A surface that mixes charged and greasy side chains sets a binder two tasks: it must cover the nonpolar atoms, and it must offer a partner to any charge it shields from water. The site considered here, on nucleoside 2-deoxyribosyltransferase from Gammaproteobacteria, is of this kind, with glutamate, histidine, arginine and methionine displayed along one helix.

The target sequence is: MEITNSKKLVCITGNVWTGSRDAPRRLLVNHGFVRPTWFTTRQHITDAEYRHIPEAAFHLARMNGEILASMDYHGDFMGIMHSDLALALDSAEIGALVVGPQEIAAQIAAKEARAILFTFKDSAMERSRLLDDAERNGQLHRIDVDMLQPGAWNDAYHQILKVIGL

The starting binder is a nanobody of 118 residues: QVQLQESGGGLVQAGGSLRLSCAASAAIFRLDLMGWYRQAPGKERAAAAAAISEGKGYAADSVKGRFTISRDNAKNTVYLQMNSLKPEDTAVYYCAALGRGELNAKYWGQGTQVTVSS

Predicted structure:
Amino acid sequence: MEITNSKKLVCITGNVWTGSRDAPRRLLVNHGFVRPTWFTTRQHITDAEYRHIPEAAFHLARMNGEILASMDYHGDFMGIMHSDLALALDSAEIGALVVGPQEIAAQIAAKEARAILFTFKDSAMERSRLLDDAERNGQLHRIDVDMLQPGAWNDAYHQILKVIGL
Amino acid sequence: QVQLQESGGGLVQAGGSLRLSCAASAAIFRLDLMGWYRQAPGKERAAAAAAISEGKGYAADSVKGRFTISRDNAKNTVYLQMNSLKPEDTAVYYCAALGRGELNAKYWGQGTQVTVSS
Repeated sequence: MEITNSKKLVCITGNVWTGSRDAPRRLLVNHGFVRPTWFTTRQHITDAEYRHIPEAAFHLARMNGEILASMDYHGDFMGIMHSDLALALDSAEIGALVVGPQEIAAQIAAKEARAILFTFKDSAMERSRLLDDAERNGQLHRIDVDMLQPGAWNDAYHQILKVIGL
Repeated sequence: QVQLQESGGGLVQAGGSLRLSCAASAAIFRLDLMGWYRQAPGKERAAAAAAISEGKGYAADSVKGRFTISRDNAKNTVYLQMNSLKPEDTAVYYCAALGRGELNAKYWGQGTQVTVSS
């Protein structure tokens, strides 16, 4: 299945847990973004955003170059396959949306020049080099969010829309 | 730079067994994943088996129950025991390795031919 260059790929990472669901939700509901299905080797998953794969499938997929991005998580693995991103882009009106850890976002940015990454600048103690290459390549946007201000996440959402041309 | 050296290929009759070996020039506990690809004539190269540094092995469904991979970290070597061989197992078998965090094989052997006659 071909992937069109007109579709967007947006990654939101960093302090996503402190208010992360407003902007992602609005992109999914209001702007025709689709979240790729994630894989996990963790058993007993009830979250519809994940599909279980056996550990054997993960290691063989790694050898076969089928994994777009992955990370260790509490003794298991999680990530996104190239094919799951392609499926999300094919089904989306505007683009694919990935919300996740910096390690995942960095891997996506390294492999997908079209990826536009957002992180939130409340993280003075969270200085990490994982996004340095994406920043040098112009793929990373740091959004200043005062989490104590009413409407801060609405302001963050509109900054994201401005950057991605919506 | 890690170098991988394969041995053990050859000609065998259907139903027979072969054991492939792959020696690494560096301590294999620093290689997160080692494994075997195979490429049959006219086919794409595909992973057949993989072993993590802790020694646990995994086999592709097409060879599950017939191929067993193991690692000997003291000898920097990974083995592929191939039993109940079938003509469709005829392929060039490549040893490969991935370092920690890598999503594609970084190190490759030159390949060893396995031919299974009926």

Residues are numbered sequentially along each chain, not by an antibody scheme. All structures and binding outcomes here are computed predictions, not measurements.

At the start, the binder's CDR1 places Asp32 in a salt bridge with target Arg62 and Leu33 against target His59, Arg62 and Met63. Framework residues Tyr37 and Ala47 meet target Met63, CDR2 lies along the same helix, and the CDR3 backbone hydrogen-bonds to target Arg62. Each variant is built from the best design so far, the incumbent.

## Variant 1

Predicted binding strength for Ile52Lys + Asn104Arg is higher than for the starting design. In CDR2, Lys52 rests against target His59 as isoleucine did, while in CDR3, Arg104 only grazes target Arg62, much as asparagine did. These contacts do not explain the gain, and neither edit can be credited alone. Both are carried forward.

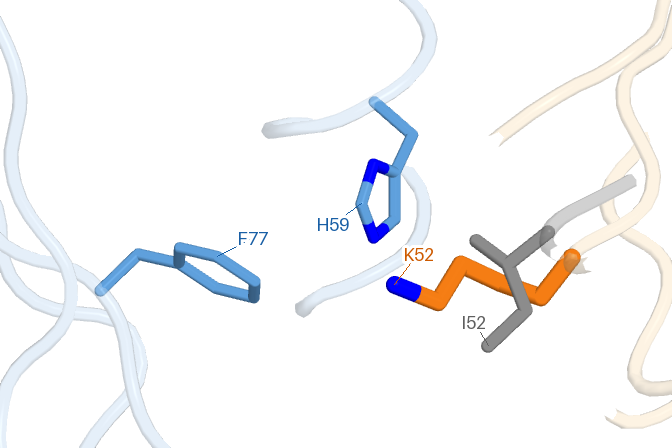
Ile52Lys is shown near target His59 and Phe77, with the old side chain gray, the new one orange and target residues blue. These views use one predicted model apiece and draw its polar contacts as dashes; the description keeps to bonds found in a majority of the models.

## Variant 2

Engineered into the incumbent, Gly35Val + Ala50Trp greatly loosens predicted binding. In the incumbent, Gly35 of CDR1 brushes target Met63 and Ala50 of CDR2 sits against it. The variant has no reliable bound structure, so its contacts are unknown. A reasonable inference is that one or both larger side chains take up space the methionine needs. The incumbent stays.

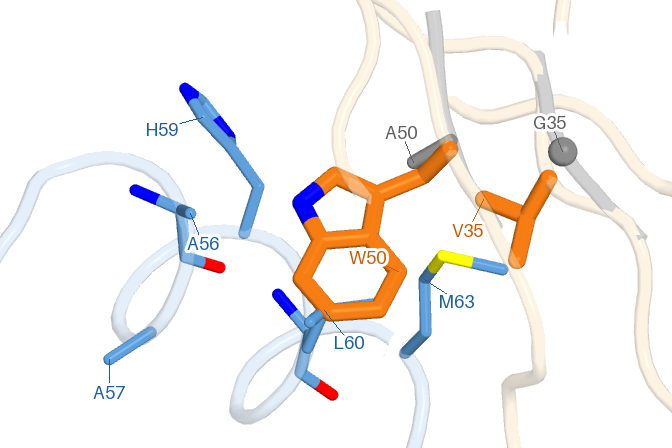
Ala50Trp + Gly35Val is laid onto the earlier design's pose, beside target His59, Leu60 and Met63.

## Variant 3

Built from the incumbent, Ala50Ile + Gly99Gln + Arg100Asn is predicted to be much the weaker binder. Three interactions are at stake: binder Ala50 touches target Met63, the backbone of binder Gly99 hydrogen-bonds to target Arg62, and binder Arg100 pairs with target Asp72. The variant cannot be placed with confidence. Crowding, a reshaped CDR3 and the missing charge could each contribute, and all three edits are dropped.

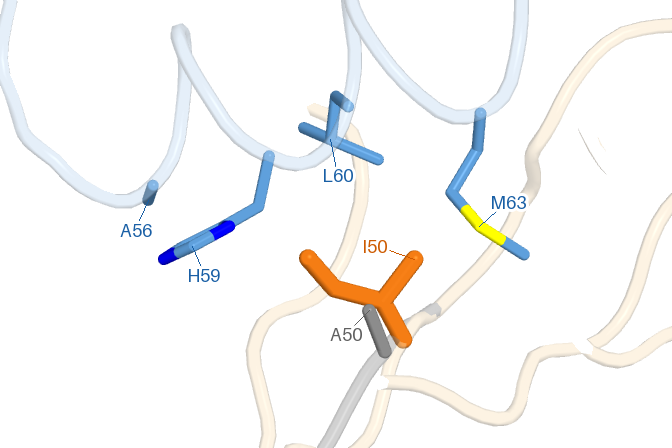
Ala50Ile is shown with target Ala56, His59, Leu60 and Met63.

## Variant 4

With Lys52Ile + Gly99Phe + Gly101Val, the predicted advantage goes to the incumbent, which is retained. None of the new side chains keeps a stable contact, so binder position 52 leaves target His59 and position 99 loses its backbone bond to target Arg62. Binder Leu98 also leaves that arginine, although Leu33 gains contact with it, and Ala48 replaces Ala47 against target Met63 and Asn64. The binder appears to shift, perhaps because its CDR3 glycines permit a shape that bulkier residues resist.

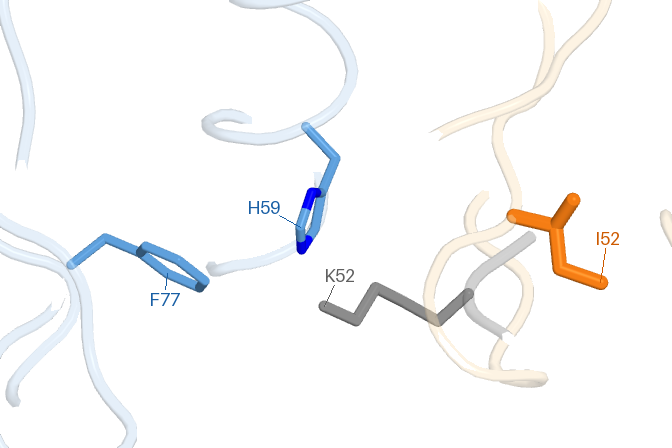
Lys52Ile is shown with target His59 and Phe77.

## Variant 5

Against the incumbent, Asp32Glu + Lys52Thr + Tyr58Phe is predicted to make a better binder. Binder Glu32 keeps the salt bridge to target Arg62 with a side chain one carbon longer, and Thr52 still meets target His59. In CDR2, Phe58 gives up tyrosine's hydrogen bond to target Glu55 but keeps the ring against target Glu55, Ala56 and His59. Binder Leu103 loses contact with target Ala69.

The hydroxyl is evidently dispensable in this combination. Glutamate's extra reach may help, but the source of the gain is not isolated. All three edits enter the incumbent.

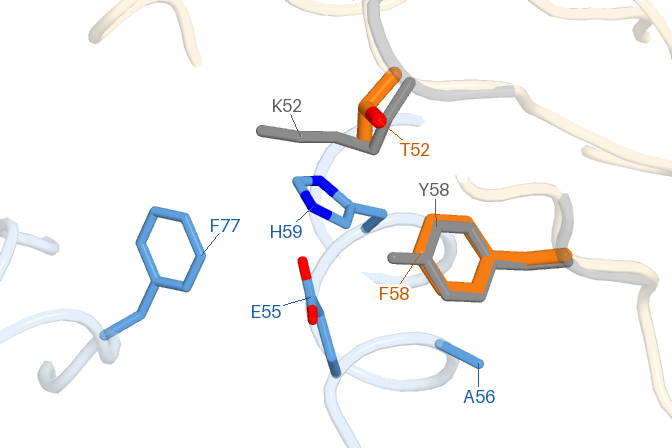
Tyr58Phe + Lys52Thr is shown with target Glu55, Ala56, His59 and Phe77.

## Variant 6

Computed binding strength for Phe58Asn is far lower than for the incumbent. Where the ring spans target Glu55, Ala56 and His59, the small, polar asparagine reaches only Ala56. Tyrosine and phenylalanine both cover the wider patch, which suggests that a broad ring face matters more here than the ability to form hydrogen bonds. The binder keeps Phe58.

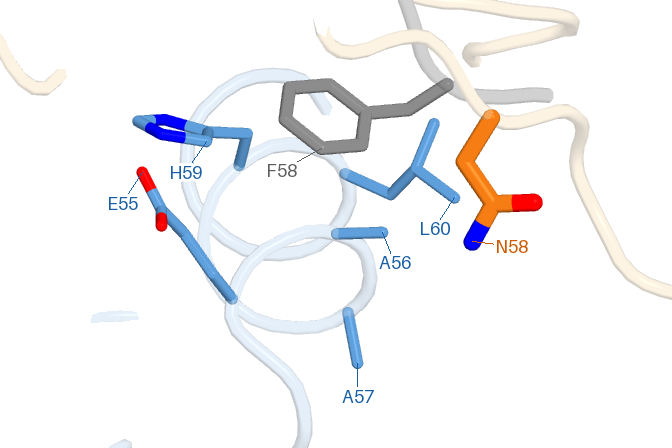
Phe58Asn is shown with target residues Glu55 through Leu60.

## Variant 7

Introduced into the incumbent, Gly101Asp loosens modelled binding. The binder's glycine makes only glancing contact with target Arg62, and aspartate finds no lasting partner, so direct contacts explain little. The cost may lie in restricting the CDR3 backbone. Note that an acid placed near an arginine does not necessarily form a salt bridge. The edit is discarded.

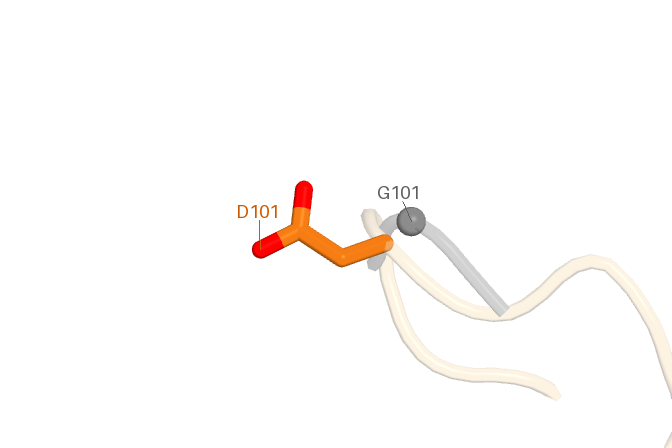
Gly101Asp is shown with no target residue close enough to be drawn.

## Variant 8

The Arg104His variant is expected to bind neither more strongly nor more weakly than the incumbent. Both side chains merely skim target Arg62. Exchanging a long cation for a mostly neutral ring makes little difference, as suits a position on the rim of the interface. The binder retains Arg104.

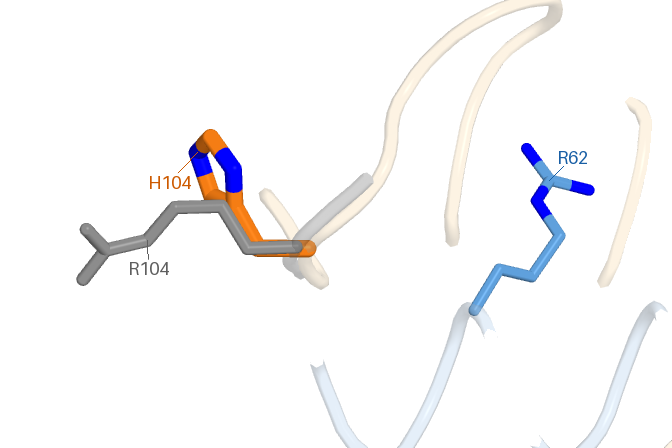
Arg104His is shown beside target Arg62.

## Variant 9

Leu98Phe versus the incumbent gives the predicted advantage to the variant. Both side chains at this CDR3 position lie against target Arg62 and Met63, but phenylalanine offers a flat aromatic face, generally a good partner for arginine and methionine alike. There is also an indirect change: binder Arg100 gains a hydrogen bond to the backbone of target Gly75 and settles against target Phe77. The ring may therefore both fill its site better and reposition the loop. Phe98 is carried forward.

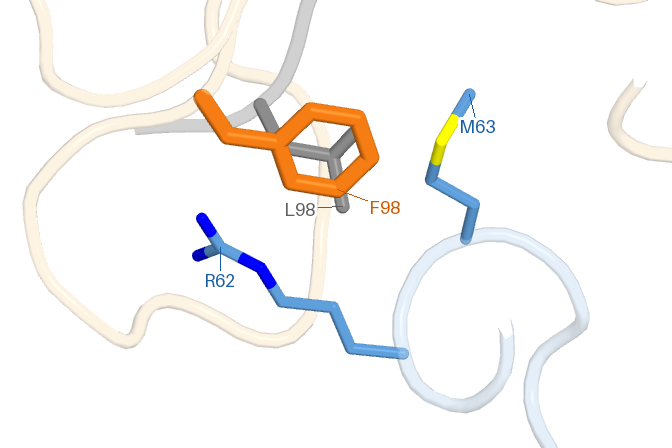
Leu98Phe is shown with target Arg62 and Met63.

## Variant 10

Predicted binding strength for Glu32Gln + Arg100Ser is lower than for the incumbent. Binder Gln32 still hydrogen-bonds to target Arg62, but without the attraction of opposite charges. Binder Ser100 hardly reaches target Asp72, losing arginine's salt bridge there along with its contacts to target Gly75 and Phe77. Both ion pairs disappear together, so their costs cannot be separated. Neither edit is kept.

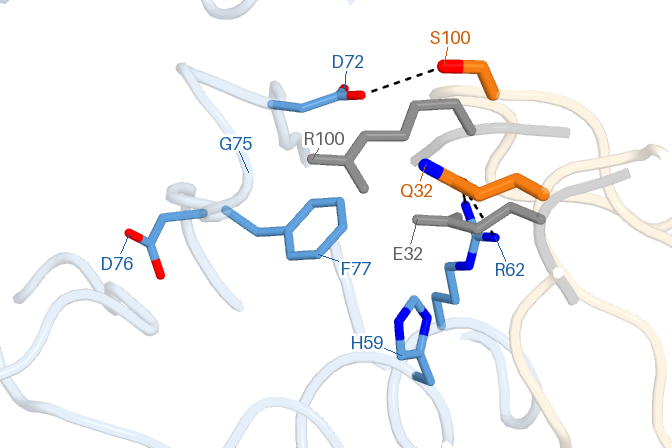
Arg100Ser + Glu32Gln is shown with target Arg62, Asp72, Gly75 and Phe77.

## Variant 11

Placed in the incumbent, Ala50Phe + Glu102Asp sharply loosens computed binding. Binder Ala50 ordinarily adjoins target Met63, and binder Glu102 bonds to target Arg62 through its backbone. No trustworthy bound arrangement emerges for the variant. Tryptophan, isoleucine and phenylalanine at position 50 now share this result, which points to a lack of room, although each comes with other edits. The incumbent stands.

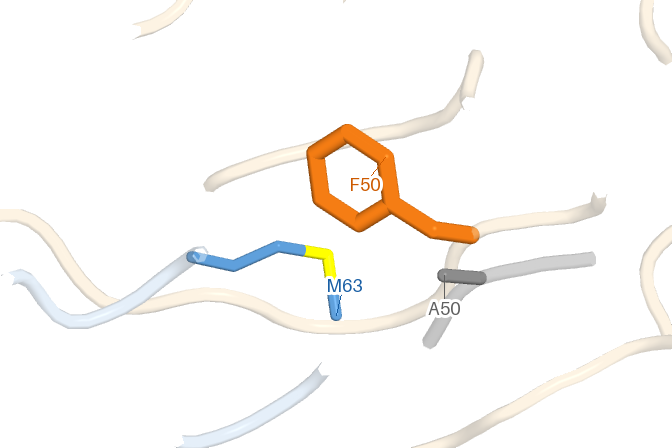
Ala50Phe is shown beside target Met63.

## Variant 12

Made from the incumbent, Leu33Ile + Leu103Ile is by far the weaker binder in the prediction. Binder Ile33 holds target His59 but loses Arg62 and Met63. Binder Ile103 keeps target Arg62 but trades Ile67 for Lys111. Although binder Phe58 picks up target Leu60, the hydrogen bonds from Gly99 to target Arg62 and from Arg100 to target Gly75 are lost.

Isoleucine matches leucine in size but branches closer to the backbone, so shape is the likely issue at one or both positions. Both leucines stay.

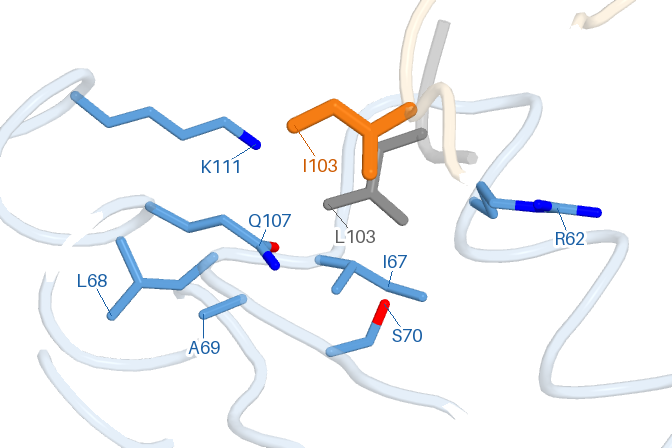
Leu103Ile is shown with target Arg62, Ile67, Ala69 and Lys111.

## Variant 13

Against the incumbent, Phe98Glu is predicted to leave a far poorer binder. The ring that covers target Arg62 and Met63 is gone, and the variant has no dependable placement. Glutamate might look like a partner for the arginine, but burying a charge beside methionine is probably costly. The order of phenylalanine, then leucine, then glutamate suggests a need for generous nonpolar surface. The binder keeps Phe98.

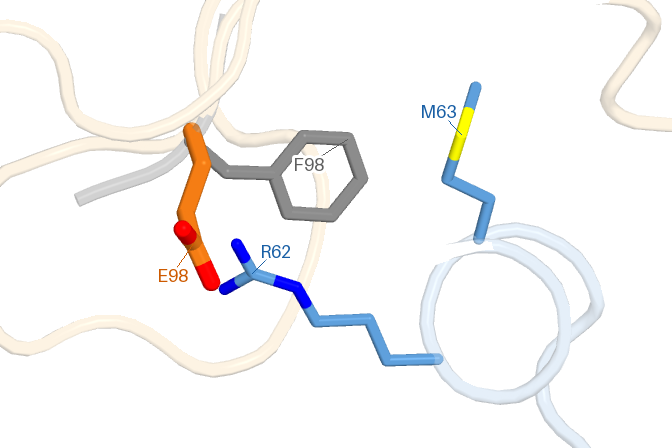
Phe98Glu is laid onto the earlier design's pose, beside target Arg62 and Met63.

## Variant 14

Modelled binding strength for Glu32Asn + Gly101Tyr falls below that of the incumbent. Binder Asn32 reduces the salt bridge with target Arg62 to a hydrogen bond. Binder Tyr101 replaces glycine's light contacts with packing and a hydrogen bond at target Asp72, but neighbouring Arg100 loses its hold on target Gly75 and Phe77. The new contacts apparently do not repay those lost, and the edits are set aside.

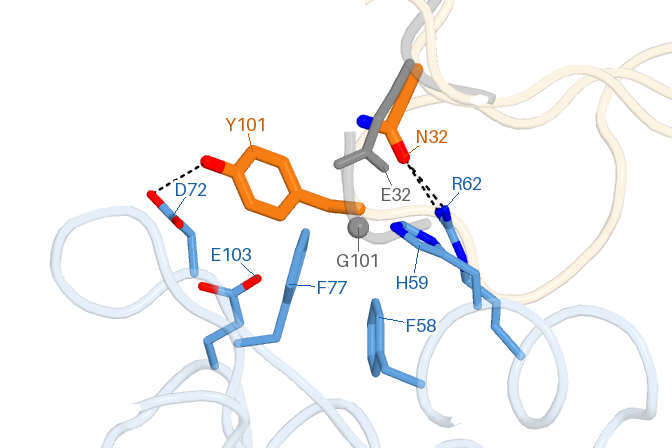
Glu32Asn + Gly101Tyr is shown with target His59, Arg62, Asp72 and Phe77.

## Variant 15

Gly99Glu + Leu103Val leaves a large predicted advantage with the incumbent. Binder Glu99 preserves the backbone bond to target Arg62. The shorter Val103, however, loses target Ile67 and only brushes Arg62, while binder Arg100 loses its bond to target Gly75. Reduced packing is a plausible cause, though replacing the glycine may also strain the loop. Neither edit goes forward.

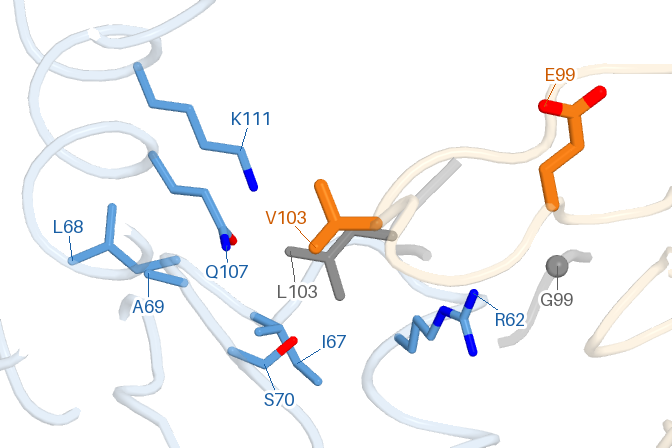
Leu103Val + Gly99Glu is shown with target Arg62, Ile67, Ser70, Gln107 and Lys111.

## Variant 16

Built into the incumbent, Gly35Tyr + Arg100Ser + Leu103Val severely loosens predicted binding. With no credible complex to inspect, we can reason only from the old contacts. Tyrosine adds bulk near target Met63, serine removes the charge that pairs with target Asp72, and valine shortens the side chain that reaches target Ile67. Any of these could contribute, and the incumbent is unchanged.

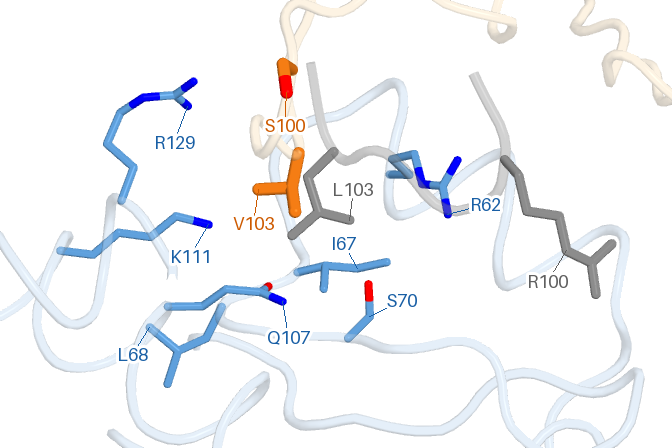
Leu103Val + Arg100Ser is shown with target Arg62, Ile67, Ser70 and Lys111.

## Variant 17

The Gly35Val + Gly101Arg variant is expected to be a much weaker binder than the incumbent. Binder Gly35 lies just within reach of target Met63, and Gly101 lightly touches target Phe58, Arg62, Ser70 and Phe77. The variant's position on the target is uncertain. Every variant replacing either glycine fares worse, consistent with a need for space or backbone freedom, although position 35 is never edited alone. Both glycines remain.

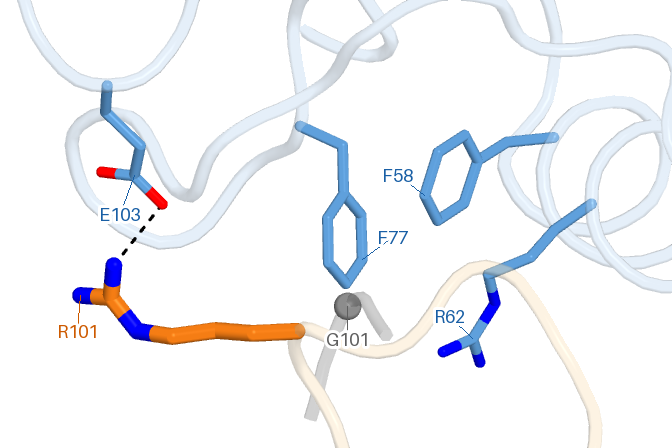
Gly101Arg is shown with target Phe58, Arg62, Phe77 and Glu103.

## What the predictions favor

The best design overall is variant 9, which carries Asp32Glu + Ile52Thr + Tyr58Phe + Leu98Phe + Asn104Arg relative to the start. It is predicted to bind far better than the starting design, and its interface is modelled with confidence.

Its sequence is: QVQLQESGGGLVQAGGSLRLSCAASAAIFRLELMGWYRQAPGKERAAAAAATSEGKGFAADSVKGRFTISRDNAKNTVYLQMNSLKPEDTAVYYCAAFGRGELRAKYWGQGTQVTVSS

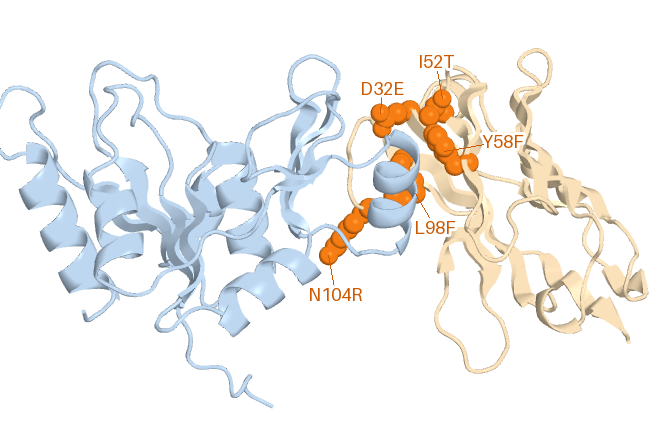
The final complex is shown with the target pale blue, the binder pale orange and side chains that differ from the start as orange spheres.

The predictions favor a binder that encloses target His59, Arg62 and Met63 with well-fitted nonpolar side chains. Aromatic rings at binder positions 58 and 98 have the clearest support, from single edits. Combined edits suggest keeping leucine at 33 and at 103, where it reaches target Ile67. The binder's framework Tyr37 and Ala47, never edited, complete the contact around target Met63.

Around this core, the predictions favor paired charges: an acid at binder position 32 for target Arg62, and arginine at 100 for target Asp72. Binder Lys56 also pairs with target Glu55, though its value is untested, and the backbones of binder Gly99 and Glu102 hydrogen-bond to target Arg62.

Small residues appear to matter too, with glycine favored at binder positions 35, 99 and 101 and alanine at 50, although only 101 is tested alone. On this computed evidence, the changes to avoid are added bulk at those positions, polar replacements for the two rings, branching near the backbone at the two leucines, and neutral substitutes in the salt bridges.